# Side-chain swaps in an antibody Fv modelled against a cyanobacterial regulator

The target was a helix-turn-helix transcriptional regulator from Cyanophyceae, or possibly one domain of it.

Target sequence: MVEIAKVINISPTYFASLFKRATGISPHQYVIKQRVERAKMLLSKTDLAIANIALELGFSSQSHLTQQFKRFTGMTPKQVRPSS

Starting Fv, numbered sequentially along each chain: VH: QVQLQQPGAELVKPGASVKLSCKASGYTFTKYGLNWVKQRPGQGLEWIGNIDPSDGDTNYNEKFKRKATLTVDTSSSTAYMQLSSLTSDDSAVYYCVRLLGGEPGVSYWGQGTLVTVSA VL: DIVMTQAAPSVSVTPGESVSISCRSSKSLLSIFGDIQLYWFLQRPGQSPQLLIYRASNRASGVPDRFSGSGSGTAFTLRISRVEAEDVGVYYCLQRLESPKTFGAGTKLELK

The two are predicted to dock like this:
Amino acid sequence: MVEIAKVINISPTYFASLFKRATGISPHQYVIKQRVERAKMLLSKTDLAIANIALELGFSSQSHLTQQFKRFTGMTPKQVRPSS
Amino acid sequence: QVQLQQPGAELVKPGASVKLSCKASGYTFTKYGLNWVKQRPGQGLEWIGNIDPSDGDTNYNEKFKRKATLTVDTSSSTAYMQLSSLTSDDSAVYYCVRLLGGEPGVSYWGQGTLVTVSA
Amino acid sequence: DIVMTQAAPSVSVTPGESVSISCRSSKSLLSIFGDIQLYWFLQRPGQSPQLLIYRASNRASGVPDRFSGSGSGTAFTLRISRVEAEDVGVYYCLQRLESPKTFGAGTKLELK
């Protein structure tokens, strides 16, 4: 975030505003959305424990993954993985 | 190398309970879910349920929900399945299984425990 | 429950020839994530099952390329070319789309 703004010589706050206008979400929310997309793949393709999916993808906790996953997909990881 | 170690056989009486063990080694025990599968002699495979070793959360096939109880002991990297109120229908081989690992797409099966229910 | 049907309880094949094993599901196995939750296992006599094919068409680690999986929706095929004596056993399909996970009844491969 800050490092990208330095490369293009603008403030981090202005960069975030510009990014949000272009994409509809903040740069931070975009990173979390990408992590949620990776979580979908791991839930579908592996039997990795949900806590370990959170750890591997950089979520602070299983609860954090669950909250963000539900926010972006409408369902919890457990609801989309009926038997792992 | 990943191993799931199970006792070879258990001889039990009707109406009793048995607790089957599955000792995991060669990987971080809490990283993957563990499944239990039943196979009666000369017959096919049935999924009993699974357990997430990181928090103990379980999912059961409804057919086995009153028969099987899945637990883990993370300190010994061991999963357990208790079978209650044993009948001749419970005579089978029971596998513990890391059914779908991460990449490159592997499964690890225990050697199975033969449970024989006999008077 | 999703019913998995392997219509042939056994198949016989001459060593060196090819065989196909079929599996049908009572509903589509295409997940909301766009992959197919169909798996093939081989159980050799006296052994635990082993994974052959994951997500319909991907060979598991260490599985020879003479094994291939295909199909989509509700109809799936495992093809074995140049069948060898070590391929004798029972082949099971498994769905992982919905709880409970369910297996087909198995298809036994025998040599002529």
């Amino acid at each position: 975030m800050v490092e990208i703004a330095k490369v293009i010589n603008i403030s981090p706050t202005y960069f975030a505003s510009l990014f949000k206008r272009a994409t509809g979400i903040s740069p931070h929310q975009y990173v979390i959305k990408q992590r949620v997309e990776r979580a979908k793949m791991l839930l579908s393709k592996t039997d990795l424990a949900i806590a370990n999916i959170a750890l591997e993808l950089g979520f602070s906790s299983q609860s954090h993954l669950t909250q963000q996953f539900k926010r972006f997909t409408g369902m919890t990881p457990k609801q989309v993985r009926p038997s792992s | 190398q990943v191993q799931l170690q199970q006792p070879g056989a258990e001889l039990v009486k009707p109406g009793a309970s048995v607790k089957l063990s599955c000792k995991a080694s060669g990987y971080t025990f809490t990283k993957y879910g563990l499944n239990w599968v039943k196979q009666r002699p000369g017959q096919g495979l049935e999924w009993i349920g699974n357990i997430d070793p990181s928090d103990g959360d379980t999912n059961y096939n409804e057919k086995f929900k009153r028969k099987a109880t899945l637990t883990v002991d993370t300190s010994s990297s061991t999963a357990y399945m208790q079978l209650s109120s044993l009948t001749s229908d419970d005579s089978a081989v029971y596998y513990c299984v890391r059914l779908l690992g991460g990449e490159p797409g592997v499964s690890y099966w225990g050697q199975g425990t033969l449970v024989t229910v006999s008077a | 429950d999703i019913v998995m049907t392997q219509a042939a309880p056994s198949v016989s094949v001459t060593p060196g020839e090819s065989v196909s094993i079929s599996c049908r599901s009572s509903k589509s196995l295409l997940s909301i994530f766009g992959d197919i939750q169909l798996y093939w296992f081989l159980q050799r006599p006296g052994q635990s099952p082993q994974l052959l094919i994951y997500r319909a068409s991907n060979r598991a680690s260490g599985v020879p390329d003479r094994f291939s999986g295909s199909g989509s929706g509700t109809a799936f095929t495992l093809r074995i070319s140049r069948v060898e004596a070590e391929d004798v056993g029972v082949y099971y399909c498994l769905q992982r789309l919905e709880s409970p996970k369910t297996f087909g009844a198995g298809t036994k491969l025998e040599l002529k």

Every structure and every statement about binding came from computation rather than measurement.

## Step 1: heavy Gly102→Ala + light Asp35→Met

The predicted affinity of this variant stayed about level with that of the parent sequence, at this point the starting Fv. The swaps added a methyl group to CDR-H3 and removed a charge from CDR-L1. Neither Fv could be placed reliably on the target, and the parent sequence was retained.

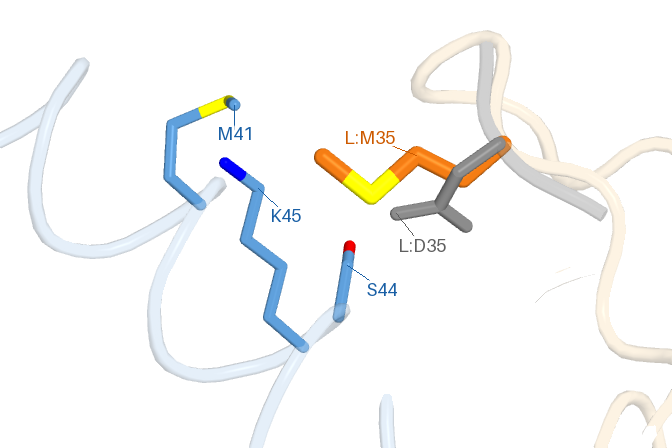
Light Asp35→Met is shown near target Met41, Ser44 and Lys45, with the old side chain gray, the new one orange and the target's residues blue. Dashes in these pictures mark polar contacts in a single prediction; the text follows the consensus of the predictions, so the two can differ.

## Step 2: heavy Asp52→Trp + heavy Leu99→His + light Asp35→Trp + light Arg96→Asp

The modelled interaction lost strength against the parent sequence. Large indole rings replaced small acids, a leucine became polar and a charge in CDR-L3 was reversed. With the pose still uncertain, no contact could explain the loss, and the swaps were dropped.

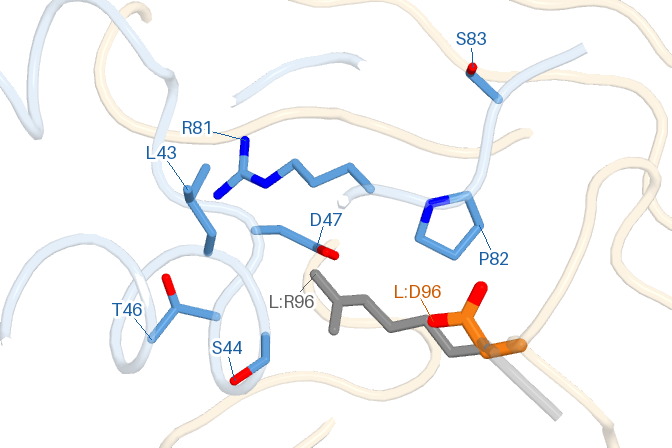
Light Arg96→Asp is shown with target Leu43, Ser44, Thr46, Asp47 and Arg81.

## Step 3: heavy Asp57→Trp + light Phe33→Tyr + light Leu97→Pro + light Lys101→His

These swaps, placed in the parent sequence, shifted predicted binding unfavorably. They removed charges from CDR-H2 and CDR-L3, added a hydroxyl to CDR-L1 and constrained the CDR-L3 backbone with proline. No dependable complex emerged to show which mattered, and none was kept.

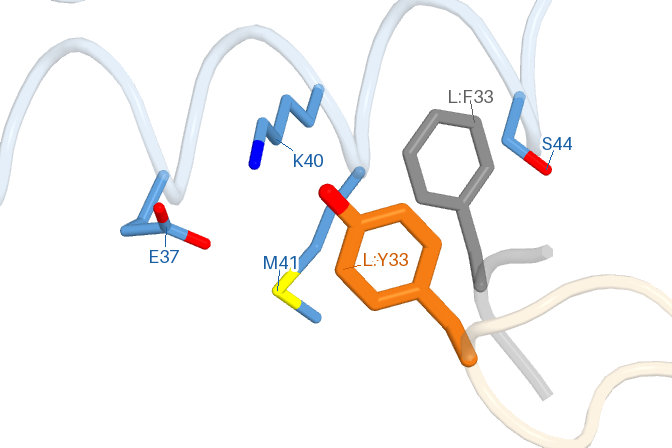
Light Phe33→Tyr is shown near target Glu37, Lys40, Met41 and Ser44, with the old binder laid onto the new pose.

## Step 4: heavy Asn35→Asp + heavy Leu100→Trp

For this pair, the computed verdict was weaker binding than the parent sequence. An acid in CDR-H1 and a bulkier side chain in CDR-H3 left the Fv without a settled position, so the cause remained unknown. Both were discarded.

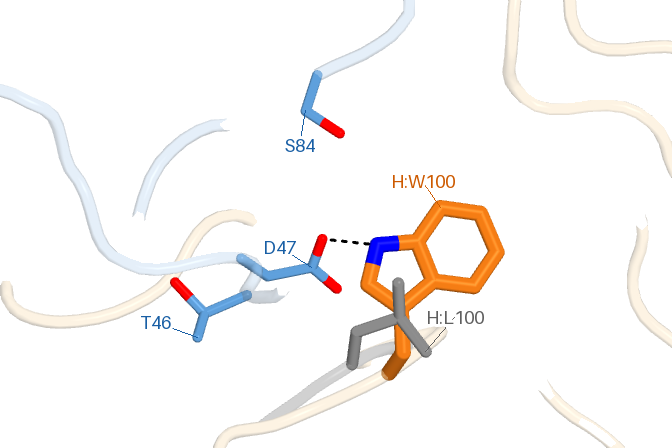
Heavy Leu100→Trp is shown with target Thr46, Asp47 and Ser84.

## Step 5: heavy Lys31→Leu + light Ser31→Ile + light Phe33→Tyr + light Arg55→Asn

With these swaps present, the binder's hold on the target was expected to loosen. They removed positive charge and added aliphatic surface to the loops, but again gave no trustworthy pose to interpret. The starting Fv remained the parent sequence.

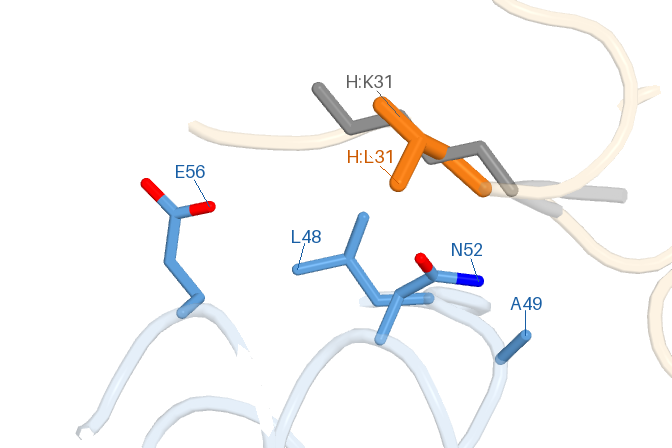
Heavy Lys31→Leu is shown near target Leu48, Ala49, Asn52 and Glu56.

## Step 6: heavy Gly33→Leu

This swap seemed to help predicted binding greatly, and the Fv now took up a well-defined position. In CDR-H1, heavy Leu33 formed a main-chain hydrogen bond with target Asp47 and rested against Asp47 and the terminal Ser84.

Glycine has no side chain and leaves a backbone very flexible. Leucine plausibly both filled space beside the target's Asp47 loop and steadied CDR-H1 for hydrogen bonding. The variant became the parent sequence.

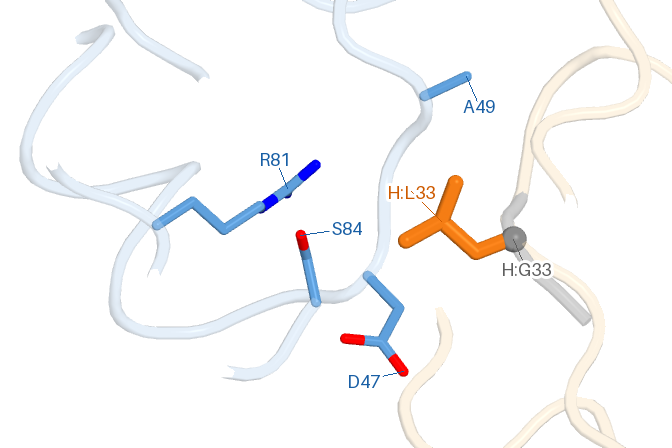
Heavy Gly33→Leu is shown with target Asp47, Ala49, Arg81 and Ser84.

## Step 7: heavy Tyr32→Phe

The variant's computed affinity was about the same as that of the parent sequence. Either ring at this CDR-H1 position lay against target Leu48, suggesting that the contact relied on the nonpolar ring and had little use for the hydroxyl. The swap was not adopted at this step.

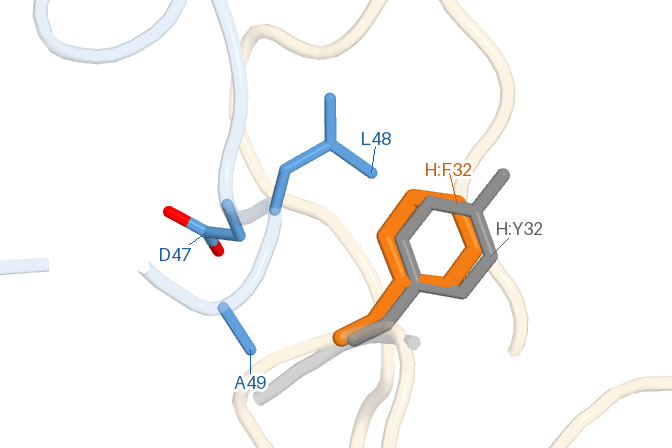
Heavy Tyr32→Phe is shown beside target Asp47, Leu48 and Ala49.

## Step 8: heavy Tyr32→Phe + light Phe33→His

The predicted interaction gained strength over the parent sequence. Heavy Phe32 still met target Leu48, while light His33 in CDR-L1 touched target Lys40, Ser44 and Val80, just as phenylalanine had. Elsewhere, heavy Asn59 came into contact with target Ser84.

Since heavy Tyr32→Phe alone had been neutral, the histidine was the likelier source of the gain. A smaller, polar ring may have suited this partly polar patch, although its unchanged partners offered no direct explanation. Both swaps were carried forward.

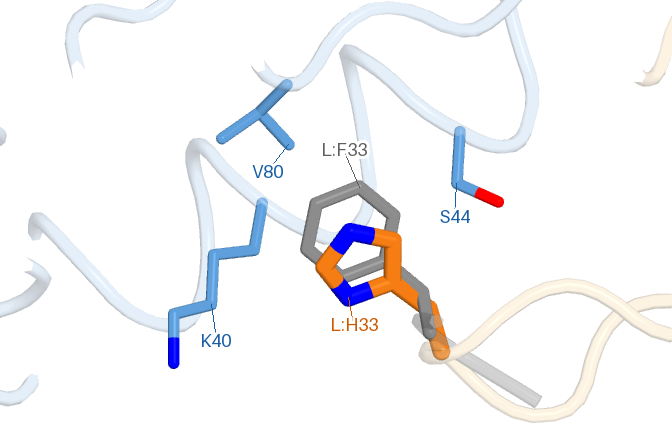
Light Phe33→His is shown against target Lys40, Ser44 and Val80.

## Step 9: heavy Lys31→Tyr + heavy Gly101→Leu + heavy Glu103→Gln + light Arg96→Val

Introduced together, these swaps moved predicted binding sharply for the worse, and the defined pose disappeared. In the parent sequence, heavy Lys31 lay along target Leu48 and Asn52, made a main-chain hydrogen bond with Ala49 and formed a salt bridge with Glu56. Light Arg96 donated hydrogen bonds to the backbone of target Leu43, Ser44 and Thr46 and paired with Asp47, despite the like charge of Arg81 nearby.

Tyrosine could not supply the lysine's charge, and valine had none of the arginine's reach or side-chain donors. Heavy Gly101 only grazed target Thr46 and Asp47, where leucine might have been crowded, and heavy Glu103 had no lasting partner. The arginine was a strong suspect, but no swap was isolated, and all were rejected.

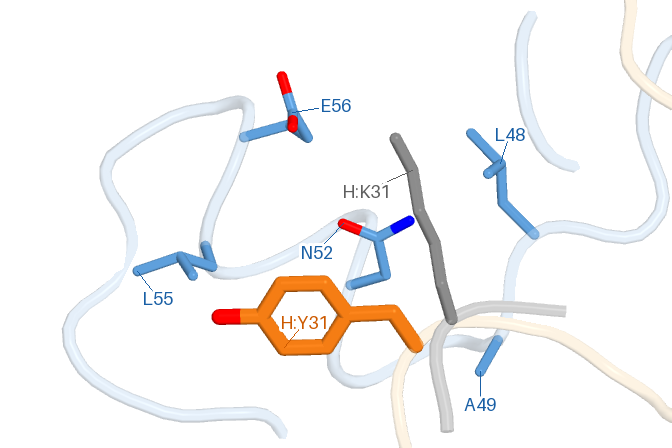
Heavy Lys31→Tyr is shown with target Leu48, Ala49, Asn52, Leu55 and Glu56.

## Step 10: heavy Leu33→Pro + heavy Gly102→Asn

The prediction here was weakened binding relative to the parent sequence. Heavy Pro33 still touched target Asp47 but lost the leucine's main-chain hydrogen bond and its contact with Arg81, as might be expected of a compact residue lacking an amide hydrogen. Heavy Asn102 only brushed target Thr46, Leu48 and Glu56.

Heavy Phe32 newly reached target Asp47, and heavy Asn50 bonded to the Ser84 backbone, but heavy Asp52 parted from target Ala49 and heavy Asn59 from Ser84. Either swap could have contributed, and neither was kept.

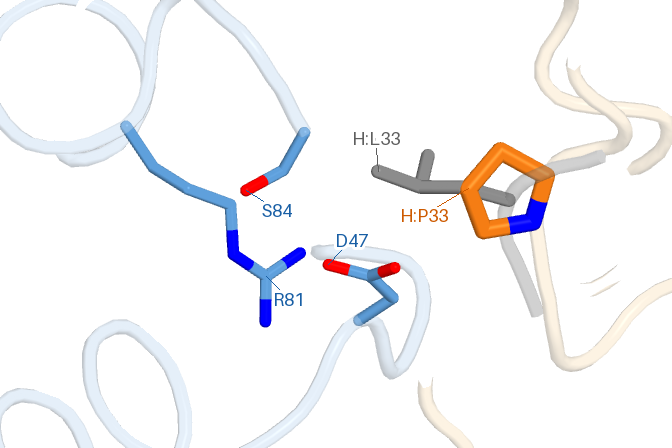
Heavy Leu33→Pro is shown with target Asp47, Arg81 and Ser84.

## Step 11: heavy Ser54→Gly + heavy Gly105→Ser + heavy Val106→Phe + light Ile32→Ala

With this set in place, the modelled hold on the target tightened. None of the new residues touched the target consistently, and among the old ones only heavy Ser54 had skimmed it, at Ala49, Ala51 and Gln62. The gains appeared elsewhere, as hydrogen bonds from heavy Asp52 to the target Ile50 backbone, from heavy Asp55 to target Gln62, and between the main chains of light Leu97 and target Ser83.

Glycine may have let CDR-H2 settle closer and position its flanking aspartates, although the credit could not be divided among the swaps. All entered the parent sequence.

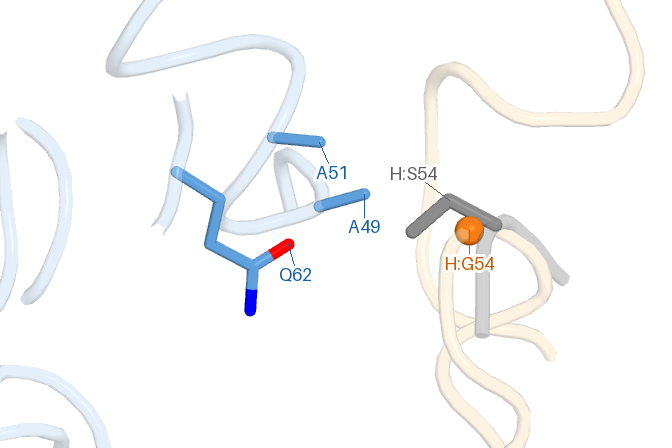
Heavy Ser54→Gly is shown near target Ala49, Ala51 and Gln62.

## Step 12: heavy Gly102→Arg

This swap appeared to hurt computed binding. The CDR-H3 glycine had made only glancing contact with target Lys45 and Thr46, whereas arginine lay against Leu48 and formed a salt bridge with Glu56.

The added contacts therefore did not explain the outcome. Ordering and desolvating a long charged side chain may have cost more than the ion pair returned. Glycine was retained.

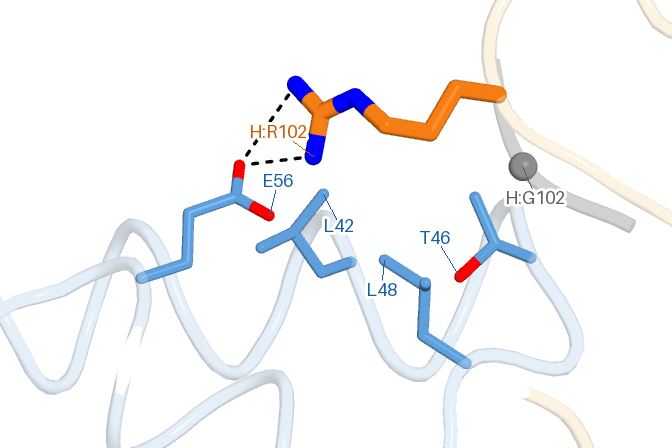
Heavy Gly102→Arg is shown with target Leu42, Thr46, Leu48 and Glu56.

## Step 13: heavy Leu33→Tyr + heavy Gly54→Ser

The predicted affinity of this variant sank far below that of the parent sequence. Heavy Tyr33 kept the main-chain bond and contact with target Asp47, but leaned on Leu48 and Ala49 in place of Arg81. Heavy Ser54 again skimmed target Ala49, Ala51 and Gln62.

Heavy Asp52 lost its hold on target Ala49 and Ile50, and heavy Asp55 its bond to Gln62, while light Lys101 gained a bond to the target Ser83 backbone. The CDR-H2 hydrogen bonds had thus arrived and departed with Gly54, which suggested a role for it, though the bulky tyrosine could also have displaced the loop. Both swaps were dropped.

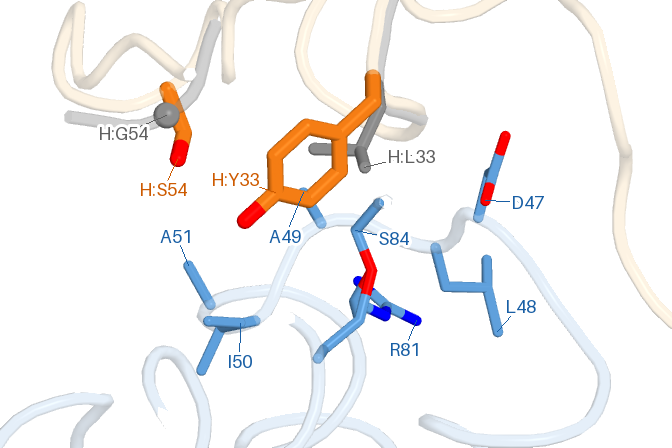
Heavy Leu33→Tyr + heavy Gly54→Ser is shown with target Asp47, Leu48, Ala49, Ile50, Ala51, Arg81 and Ser84.

## Step 14: light Gln37→Tyr

The modelled interaction lost much of its strength against the parent sequence. Like glutamine, tyrosine hydrogen-bonded to the side chain and backbone of target Ser44 and lay against Pro82. Its CDR-L1 neighbors fared less well, since light His33 no longer rested on target Lys40, nor light Asp35 on target Lys45.

The larger, rigid ring probably preserved its own contacts by pushing the rest of the loop away from the helix. Glutamine was kept.

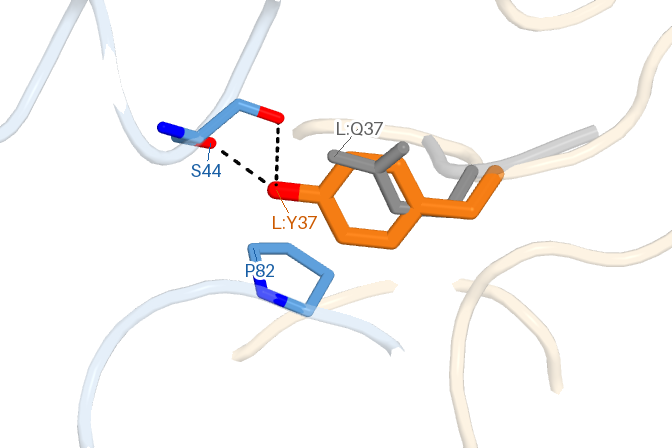
Light Gln37→Tyr is shown with target Ser44 and Pro82.

## Step 15: light His33→Asp + light Arg96→Gly

Placed in the parent sequence, this pair shifted predicted binding strongly downward and left no reliable pose. Light His33 had rested against target Lys40. Light Arg96 had linked two stretches of the target, bonding to Leu43, Ser44, Thr46 and Asp47 in one and engaging Pro82 and the Ser83 backbone in the other.

Glycine removed the side chain behind most of that network, and any attraction between aspartate and Lys40 evidently did not compensate. The effects could not be separated, and the variant was rejected.

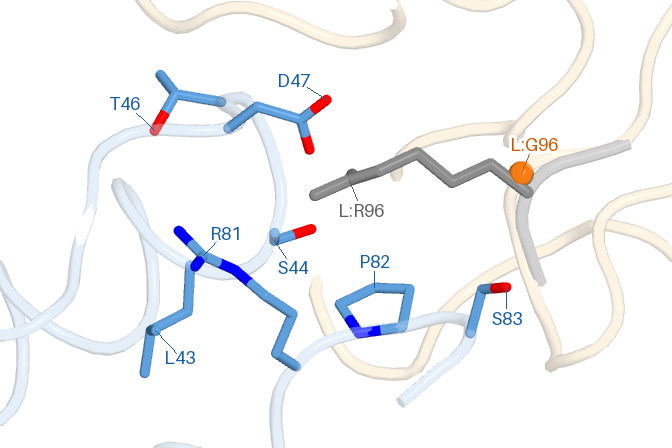
Light Arg96→Gly is shown with target Leu43, Ser44, Thr46, Asp47, Pro82 and Ser83, with the variant laid onto the earlier design's pose.

## Step 16: heavy Thr30→Arg + light Ser31→Phe

Binding was computed to be weaker than for the parent sequence. Heavy position 30 remained at the fringe of target Ala49, so the arginine found no new partner. Light Phe31 pressed against target Ser44 and Pro82, where serine had only grazed Ser44. The extra contact gave no evident reason for the decline, and neither swap was retained.

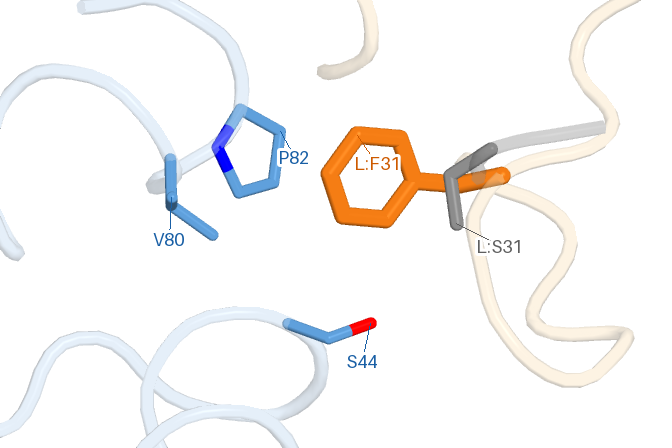
Heavy Thr30→Arg + light Ser31→Phe is represented by the light-chain swap, shown with target Ser44, Val80 and Pro82.

## Step 17: heavy Leu99→Gly

With glycine at this position, the binder's hold was predicted to loosen greatly, and the pose became uncertain. Heavy Leu99 had only lightly touched target Asp47, too little to account for so large an effect. It more probably supported CDR-H3 from its base, a role that flexible glycine could not fill. Leucine was kept.

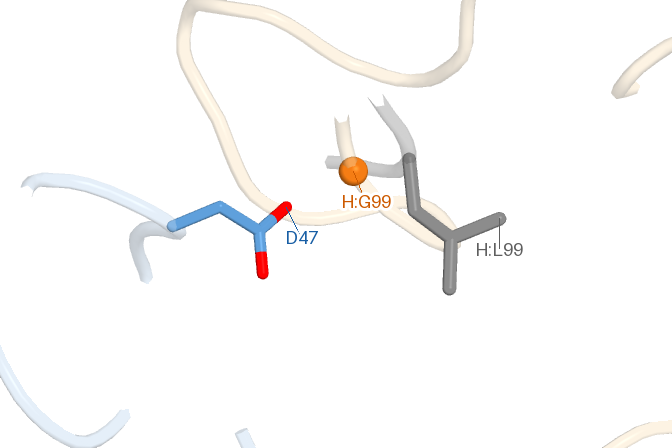
Heavy Leu99→Gly is shown beside target Asp47.

## The resulting Fv

The best design was that of step 11, which had a confidently modelled interface and was predicted to bind far better than the starting Fv. It carried heavy Tyr32→Phe + Gly33→Leu + Ser54→Gly + Gly105→Ser + Val106→Phe and light Ile32→Ala + Phe33→His.

Final sequence: VH: QVQLQQPGAELVKPGASVKLSCKASGYTFTKFLLNWVKQRPGQGLEWIGNIDPGDGDTNYNEKFKRKATLTVDTSSSTAYMQLSSLTSDDSAVYYCVRLLGGEPSFSYWGQGTLVTVSA VL: DIVMTQAAPSVSVTPGESVSISCRSSKSLLSAHGDIQLYWFLQRPGQSPQLLIYRASNRASGVPDRFSGSGSGTAFTLRISRVEAEDVGVYYCLQRLESPKTFGAGTKLELK

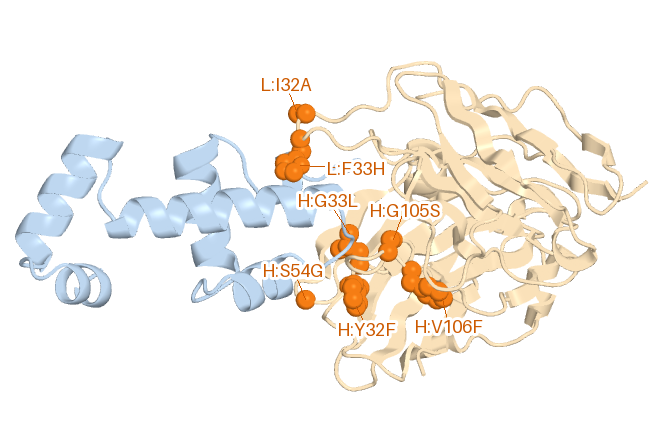
The whole final complex is shown with the target pale blue, the binder pale orange and the side chains that differ from the start as orange spheres.

## What the target wanted from a binder

The predictions favored a binder centered on the target's Thr46 to Ala49 loop, with much of the recognition directed at backbone atoms. Around target Asp47, they favored a medium aliphatic side chain with a free amide at heavy 33, supported by heavy Leu99, Leu100 and Gly101. Light Arg96 supplied a long, charged donor for Asp47 and the adjoining helix end. Target Leu48 was covered by heavy Lys31 and an aromatic ring at heavy 32, either phenylalanine or tyrosine.

Polar residues held the margins. In CDR-H2, Asp52 and Asp55 flanked Gly54 and bonded to target Ile50 and Gln62, while Asp57 paired with target Lys78. In the light chain, His33 met target Lys40, Gln37 bonded to Ser44, Asp35 paired with Lys45, Arg55 bonded to the Lys45 backbone, and CDR-L3 gripped Ser83. Many of these residues were never varied alone.

On their own, glycine at heavy 33 or 99, arginine at heavy 102 and tyrosine at light 37 were disfavored. Proline or tyrosine at heavy 33 and every replacement of light Arg96 also fared poorly, though always alongside other swaps. Overall, the predictions favored side chains that let the loops sit close to the target's backbone over larger ones that merely added contact.